The target was ClpS from Saprospira, an adaptor protein of the ATP-dependent Clp protease.

Target sequence: MWKEPAIFSQRKEYHEEEEVLLMDPLKDEIKLLVYNDDHNTFDWVIESFMEVCGHTSIQAEQLSYMIHFNGKAVVKTGTKAKLKPMKEALLDRGLSAVLED

The site was a mostly helical surface bordered by loops, with acidic side chains set among nonpolar and basic ones. The binder was an antibody Fv.

Starting sequences: VH: EVQLQESGPSLVKPSQTLSLTCSVTGDSVTSGSLSWIRKFPGNKLEYMGYIDSKGDTYYHPSLKSRISITRDTSKNQHYLQLSSVTTEDTATYYCANSHRGYWGEGTLVTVSA VL: DIVLTQSPATLSVTPGDSVSLSCRASQSIDYFLHWYQQKSHESPRLLIKYASTLNSGIPSRFSGSGSGTDFTLSINSVETEDFGMYFCQQLFEYPYTFGGGTKLEIK

Co-folded model of the target and the binder:
Amino acid sequence: MWKEPAIFSQRKEYHEEEEVLLMDPLKDEIKLLVYNDDHNTFDWVIESFMEVCGHTSIQAEQLSYMIHFNGKAVVKTGTKAKLKPMKEALLDRGLSAVLED
Amino acid sequence: EVQLQESGPSLVKPSQTLSLTCSVTGDSVTSGSLSWIRKFPGNKLEYMGYIDSKGDTYYHPSLKSRISITRDTSKNQHYLQLSSVTTEDTATYYCANSHRGYWGEGTLVTVSA
Amino acid sequence: DIVLTQSPATLSVTPGDSVSLSCRASQSIDYFLHWYQQKSHESPRLLIKYASTLNSGIPSRFSGSGSGTDFTLSINSVETEDFGMYFCQQLFEYPYTFGGGTKLEIK
């Protein structure tokens, strides 16, 4: 069980909004995963994450290392409508992309 | 660098099957999928479909009953077949990788009696 | 199918002018739009990837902007080699449809 640090944890509780429709923020959230492969270059994978998913070069490099060493990583989360075109773009670029609920 | 080249007959008779080949060359290609696109007289472009690196296909619904996209990975070639053609199928046909934006030179196919 | 409407259909300009070409989608396509140039008897040339990313080898006078439904291709100081057809393609969902094109011609 994790505990928050006991130092200067500031929590502000306020009744600021009448009703933000309290949609479960994880409702309809799915994952875009990319699996490691033996035929793409590191640079190509990084470029693909930056262009297709909008990652920074640092984020794309970190994801590429995770995929290389762990076999896969979650590259993006979001709704199916948002992730599907990203998956198709990555597949067209030769990466092993899948959507997972 | 990737090069795409379409080949096949330039004249096809109505009711016959149009058959085209796309030859892919390049010493470092990691192409994911290959699309077929056609340009009608009057500059209208139509996305016809694709085949991906696993051999899975997508076909435009309006063509689904007449189109077949296949490949031979040993020859690095992709194939388009469009059956039961009419004069309305007269167009310049391209193979392309849509997300990478690489296009072949295109080949004009005329459907005429 | 997602419809892309390009405007104007024809744009007549003098070399040195700066111009903007419009592509409007019938529904949101986020940033999944490519811009192409096609000159007579040539293959399409990719200019802009995913709304705003300049393709390698394309002069910096070309730029793209927009997201969602409204997209713009800008050419800063048109050169004589820039005349030809320009079209957009959406890559948000299959079929990957194209706009009707804008002809850029010399005034």

All structures and binding effects described here came from computation, and none was measured. Numbering runs sequentially along each chain, and residues without a heavy-chain or light-chain label belong to the target.

At the start, heavy-chain S33 hydrogen-bonded to D92, light-chain K49 paired with E47 and E51, and light-chain F32 rested on P85 and M86. Each round made replacements in the template, the best design up to that point.

Round 1 combined heavy-chain G32->V in CDR-H1 with light-chain D30->Y in CDR-L1 and was predicted to be severely damaging. The glycine had grazed L91, D92 and G94, whereas valine found no steady partner. The tyrosine lay against K82, which the aspartate had only brushed, but lacked a complementary charge. Either replacement could have been responsible.

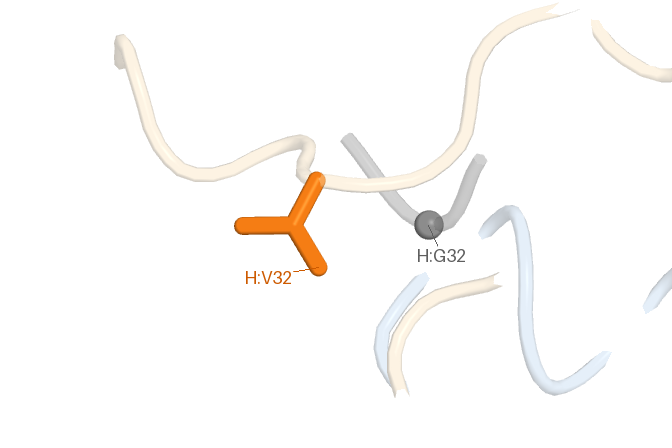
Heavy-chain G32->V, with the old binder laid onto the new pose and no target residue near enough to draw; close-ups show old side chains in gray, new ones in orange and target residues in blue. Each close-up shows one of several predicted models, with close polar atoms joined by dashes; the text goes by what most predictions agree on, which may be fewer bonds.

In round 2, heavy-chain S33->Q with light-chain F92->L in CDR-L3 was computed to be highly unfavorable. The serine had bonded to D92 and the phenylalanine had covered P85. The new complex could not be placed reliably, leaving the cause unclear.

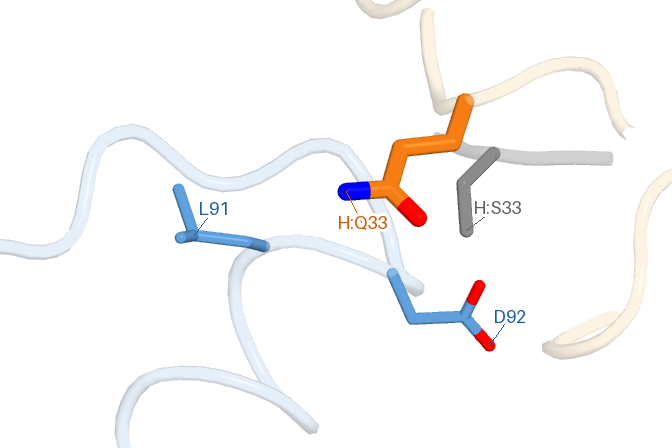
Heavy-chain S33->Q with target L91 and D92.

Heavy-chain T30->K and light-chain T53->R, paired in round 3, were predicted to be advantageous. The lysine held no steady contact where threonine had skimmed H39, N40, R93 and G94. In CDR-L2, where threonine had scarcely reached E51, arginine lay against it and hydrogen-bonded to the M50 backbone. That reach may have helped, although neither replacement was tested alone. Both entered the template.

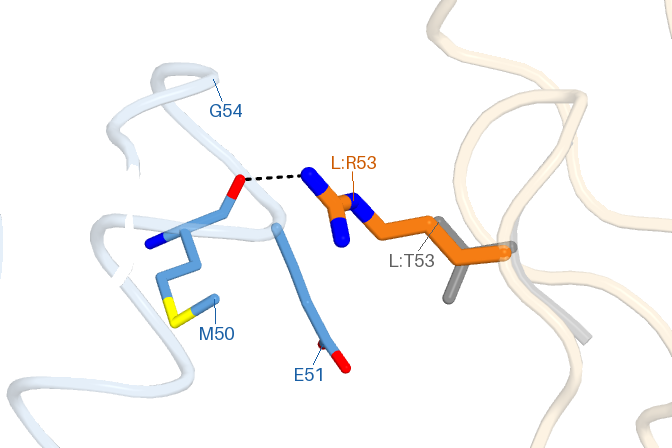
Light-chain T53->R with target M50, E51 and G54.

Round 4 tested light-chain Y94->R in CDR-L3, which was computed to be favorable. Tyrosine had leaned on E88, while arginine formed a salt bridge with D92, suggesting that this acidic patch suited a positive charge. Heavy-chain Y50 also gained a hydrogen bond to D92, and heavy-chain S33 shifted to that residue's backbone. The arginine was carried forward.

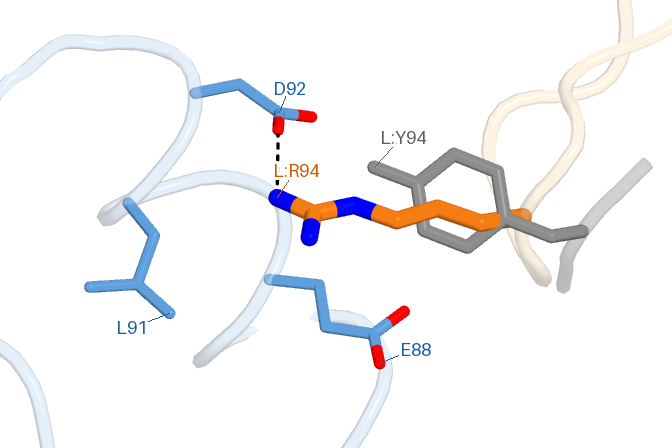
Light-chain Y94->R with target E88, L91 and D92.

For round 5, light-chain Y31->W and Y96->F together were predicted to be very damaging. Tryptophan settled on M86 without the tyrosine's hydrogen bond to the V52 backbone. In CDR-L3, phenylalanine still touched D92 but had no hydroxyl to bond with it. The salt bridges from light-chain R94 to D92 and from light-chain D30 to K82, both present in the template, also vanished. Nonpolar contact apparently could not make up for these polar losses.

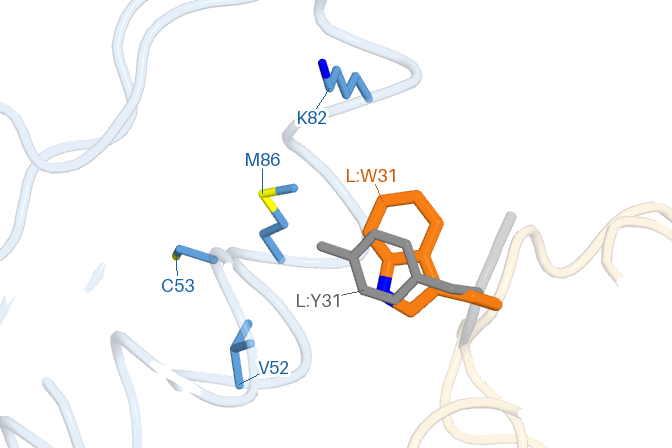
Light-chain Y31->W with target V52, C53, K82 and M86.

Round 6 brought light-chain Y31->F and R53->K, an unfavorable pair by computation. Phenylalanine contacted V52 and M86, and lysine stayed against E51, but the hydrogen bonds to the V52 and M50 backbones were gone. Even conservative replacements can remove a useful donor, though the blame here could not be divided.

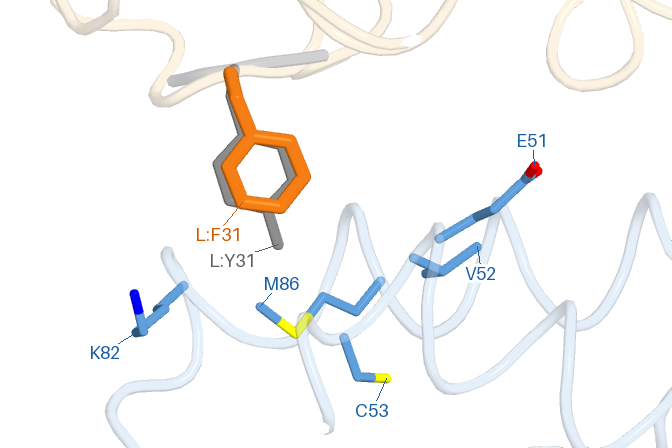
Light-chain Y31->F with target E51, V52, C53, K82 and M86.

Heavy-chain K54->W in CDR-H2 accompanied light-chain R94->N in round 7, and the prediction was damaging. Lysine had touched H39 and bonded to the L95 backbone; tryptophan instead met L91, V98 and the A97 backbone. Asparagine hydrogen-bonded to E88 in place of the D92 salt bridge, a loss that may have outweighed the new packing.

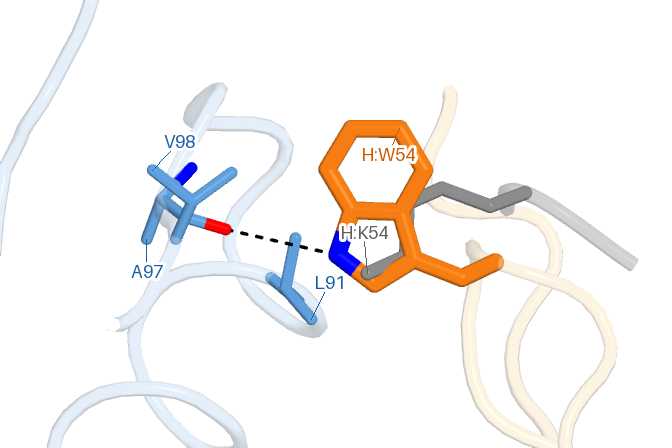
Heavy-chain K54->W with target L91, A97 and V98, the old binder laid onto the new pose.

In round 8, light-chain Y50->M and R94->E were computed to be strongly unfavorable. Methionine only grazed E51 and A89, where the CDR-L2 tyrosine had pressed on E51 and bonded to R93. Glutamate traded the D92 salt bridge for one with K84, but sat near the like charge of E88. Repulsion and weaker packing plausibly both contributed.

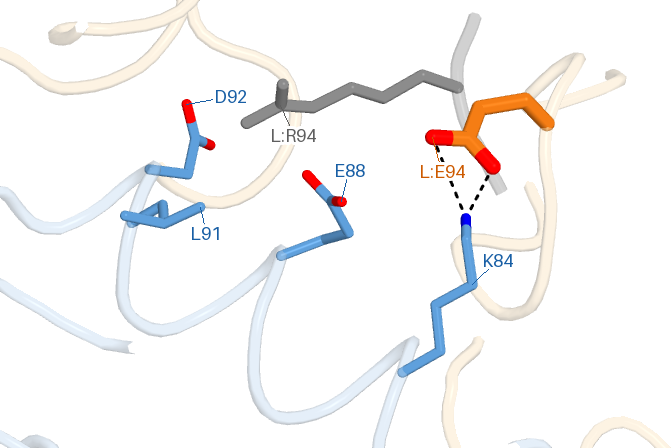
Light-chain R94->E with target K84, E88, L91 and D92.

Light-chain F32->K, alone in round 9, was predicted to be severely damaging. Lysine bonded to the V52 backbone but gave up the ring's contact with P85 and M86, and light-chain F92 also left P85. A charged side chain seemed a poor cover for this nonpolar patch.

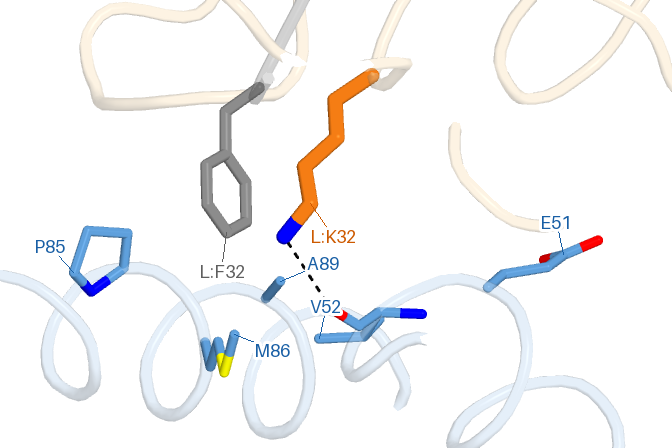
Light-chain F32->K with target E51, V52, P85, M86 and A89.

Round 10 made the single replacement light-chain D30->V, computed to be unfavorable. Valine hardly reached K82, with which aspartate had formed a salt bridge, pointing to the value of that charge pair.

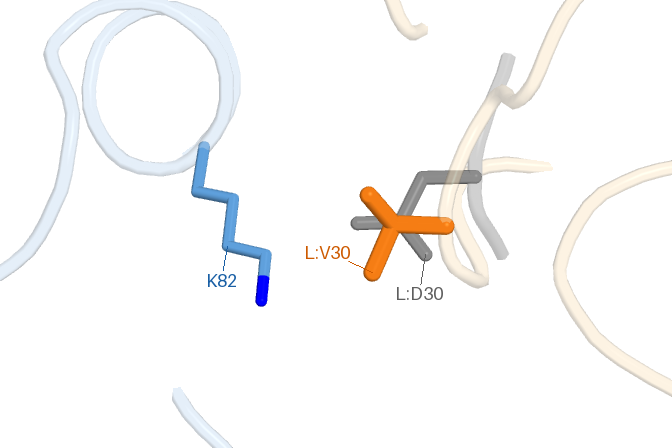
Light-chain D30->V with target K82.

Round 11 joined heavy-chain Y50->L to light-chain Y50->W and was predicted to be damaging. In CDR-H2, leucine kept none of the tyrosine's contacts with D92 and the L91 backbone. Tryptophan bonded to E51 and lay against it and V52, but dropped the bond to R93. The weakened hold on D92 was one possible cause.

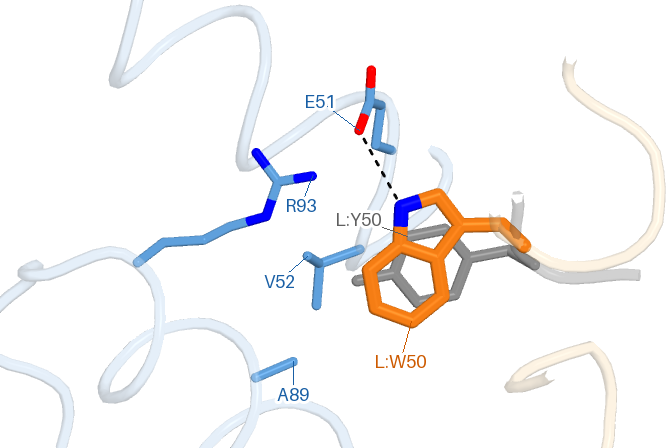
Light-chain Y50->W with target E51, V52, A89 and R93.

Heavy-chain G32->Y and K54->Q, in round 12, were predicted to be tolerated, with essentially no change. Neither new residue held a steady contact, so the glycine's glancing touches and the lysine's contacts with H39 and L95 appeared dispensable. The contacts did not explain why losing the K82 salt bridge as well carried no net cost. The template was retained.

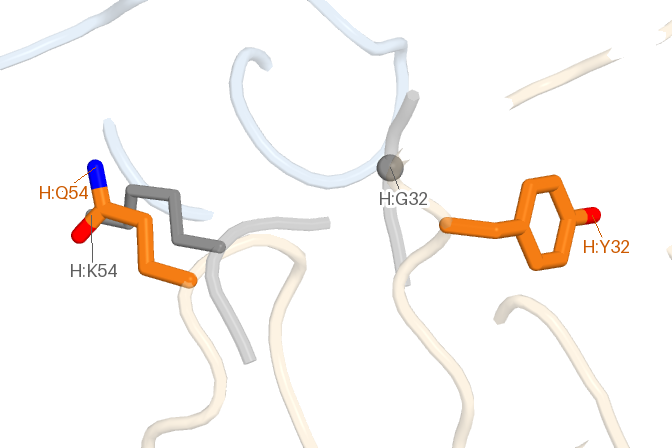
Heavy-chain G32->Y and K54->Q, with the old binder laid onto the new pose and no target residue near enough to draw.

In round 13, light-chain D30->H was computed to be unfavorable. Histidine rested against K82 without a salt bridge. Together with the valine and tyrosine variants, this suggested that charge mattered more here than contact alone.

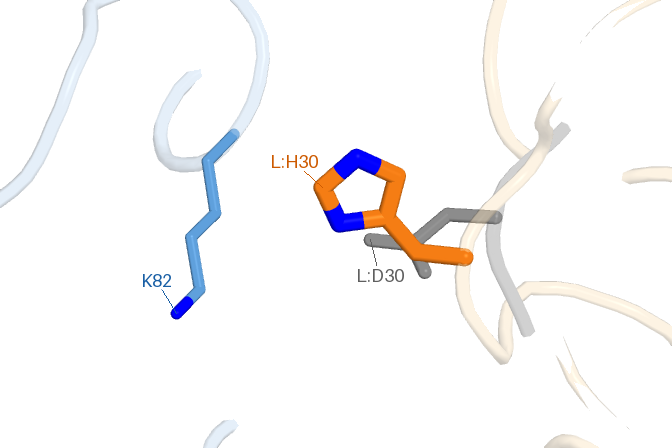
Light-chain D30->H with target K82.

Round 14 tried light-chain R53->E, for which a damaging effect was predicted. Glutamate remained against E51, probably repelling it, and lost the arginine's bond to the M50 backbone.

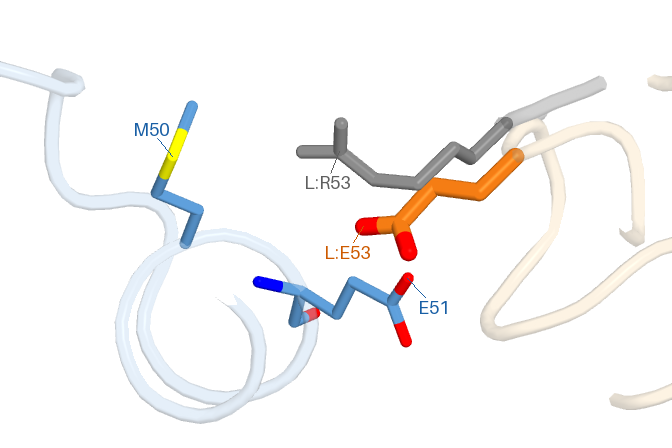
Light-chain R53->E with target M50 and E51.

Light-chain F32->M followed in round 15 and was computed to be unfavorable. Methionine kept P85 but lost M86. The penalty was smaller than with lysine, consistent with a preference for a nonpolar side chain, ideally a broad ring.

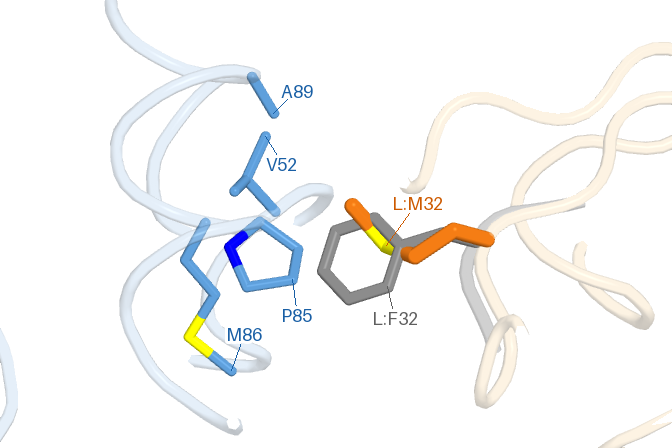
Light-chain F32->M with target V52, P85, M86 and A89.

Round 16 paired heavy-chain R100->K in CDR-H3 with light-chain R53->Q and was predicted to be advantageous. Lysine preserved the arginine's packing on W44 and added a salt bridge to E47. Glutamine bonded to the backbone of E51 rather than M50, hinting that light-chain position 53 needed a backbone hydrogen bond more than a positive charge. Their separate contributions were unknown, and both joined the template.

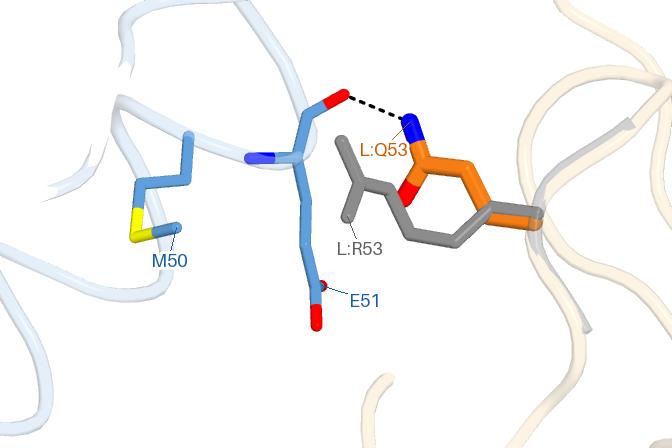
Light-chain R53->Q with target M50 and E51.

In round 17, heavy-chain Y50->E with light-chain Q53->L was computed to be highly unfavorable. Glutamate lost the tyrosine's hold on D92, perhaps through repulsion, while leucine touched E51 without bonding to its backbone. The pose also shifted, complicating any attribution.

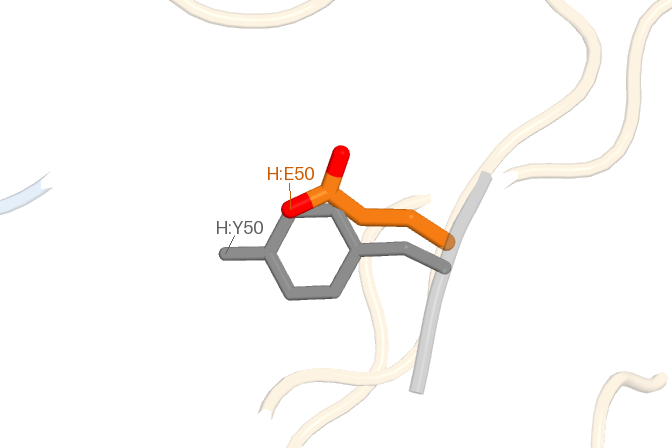
Heavy-chain Y50->E, with the old binder laid onto the new pose and no target residue near enough to draw.

The best design came from round 16 and differed from the start by heavy-chain T30->K and R100->K and light-chain T53->Q and Y94->R. Its interface was modelled with confidence, and it was predicted to be far better than the starting antibody.

Final sequences: VH: EVQLQESGPSLVKPSQTLSLTCSVTGDSVKSGSLSWIRKFPGNKLEYMGYIDSKGDTYYHPSLKSRISITRDTSKNQHYLQLSSVTTEDTATYYCANSHKGYWGEGTLVTVSA VL: DIVLTQSPATLSVTPGDSVSLSCRASQSIDYFLHWYQQKSHESPRLLIKYASQLNSGIPSRFSGSGSGTDFTLSINSVETEDFGMYFCQQLFERPYTFGGGTKLEIK

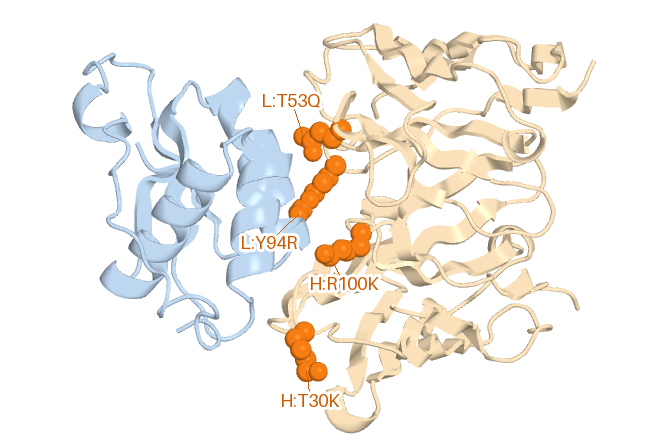
The final complex, with the target in pale blue, the binder in pale orange and side chains that differ from the start as orange spheres.

Overall, the predictions favored surrounding D92 with a positive charge at light-chain 94 and hydroxyl donors at heavy-chain 33 and 50 and light-chain 96. They also favored an acid at light-chain 30 for K82 and phenylalanine at light-chain 32 over P85 and M86, with the other light-chain ring at position 92 also on P85. With less certainty, since the replacements came in pairs, they favored lysine at heavy-chain 100 for W44 and E47, tyrosines at light-chain 31 and 50 for the V52 backbone and R93, and a backbone-bonding glutamine or arginine at light-chain 53. They argued against acids beside E51, E88 or D92, charge on the P85 and M86 patch, and giving up a hydrogen bond or salt bridge for packing alone.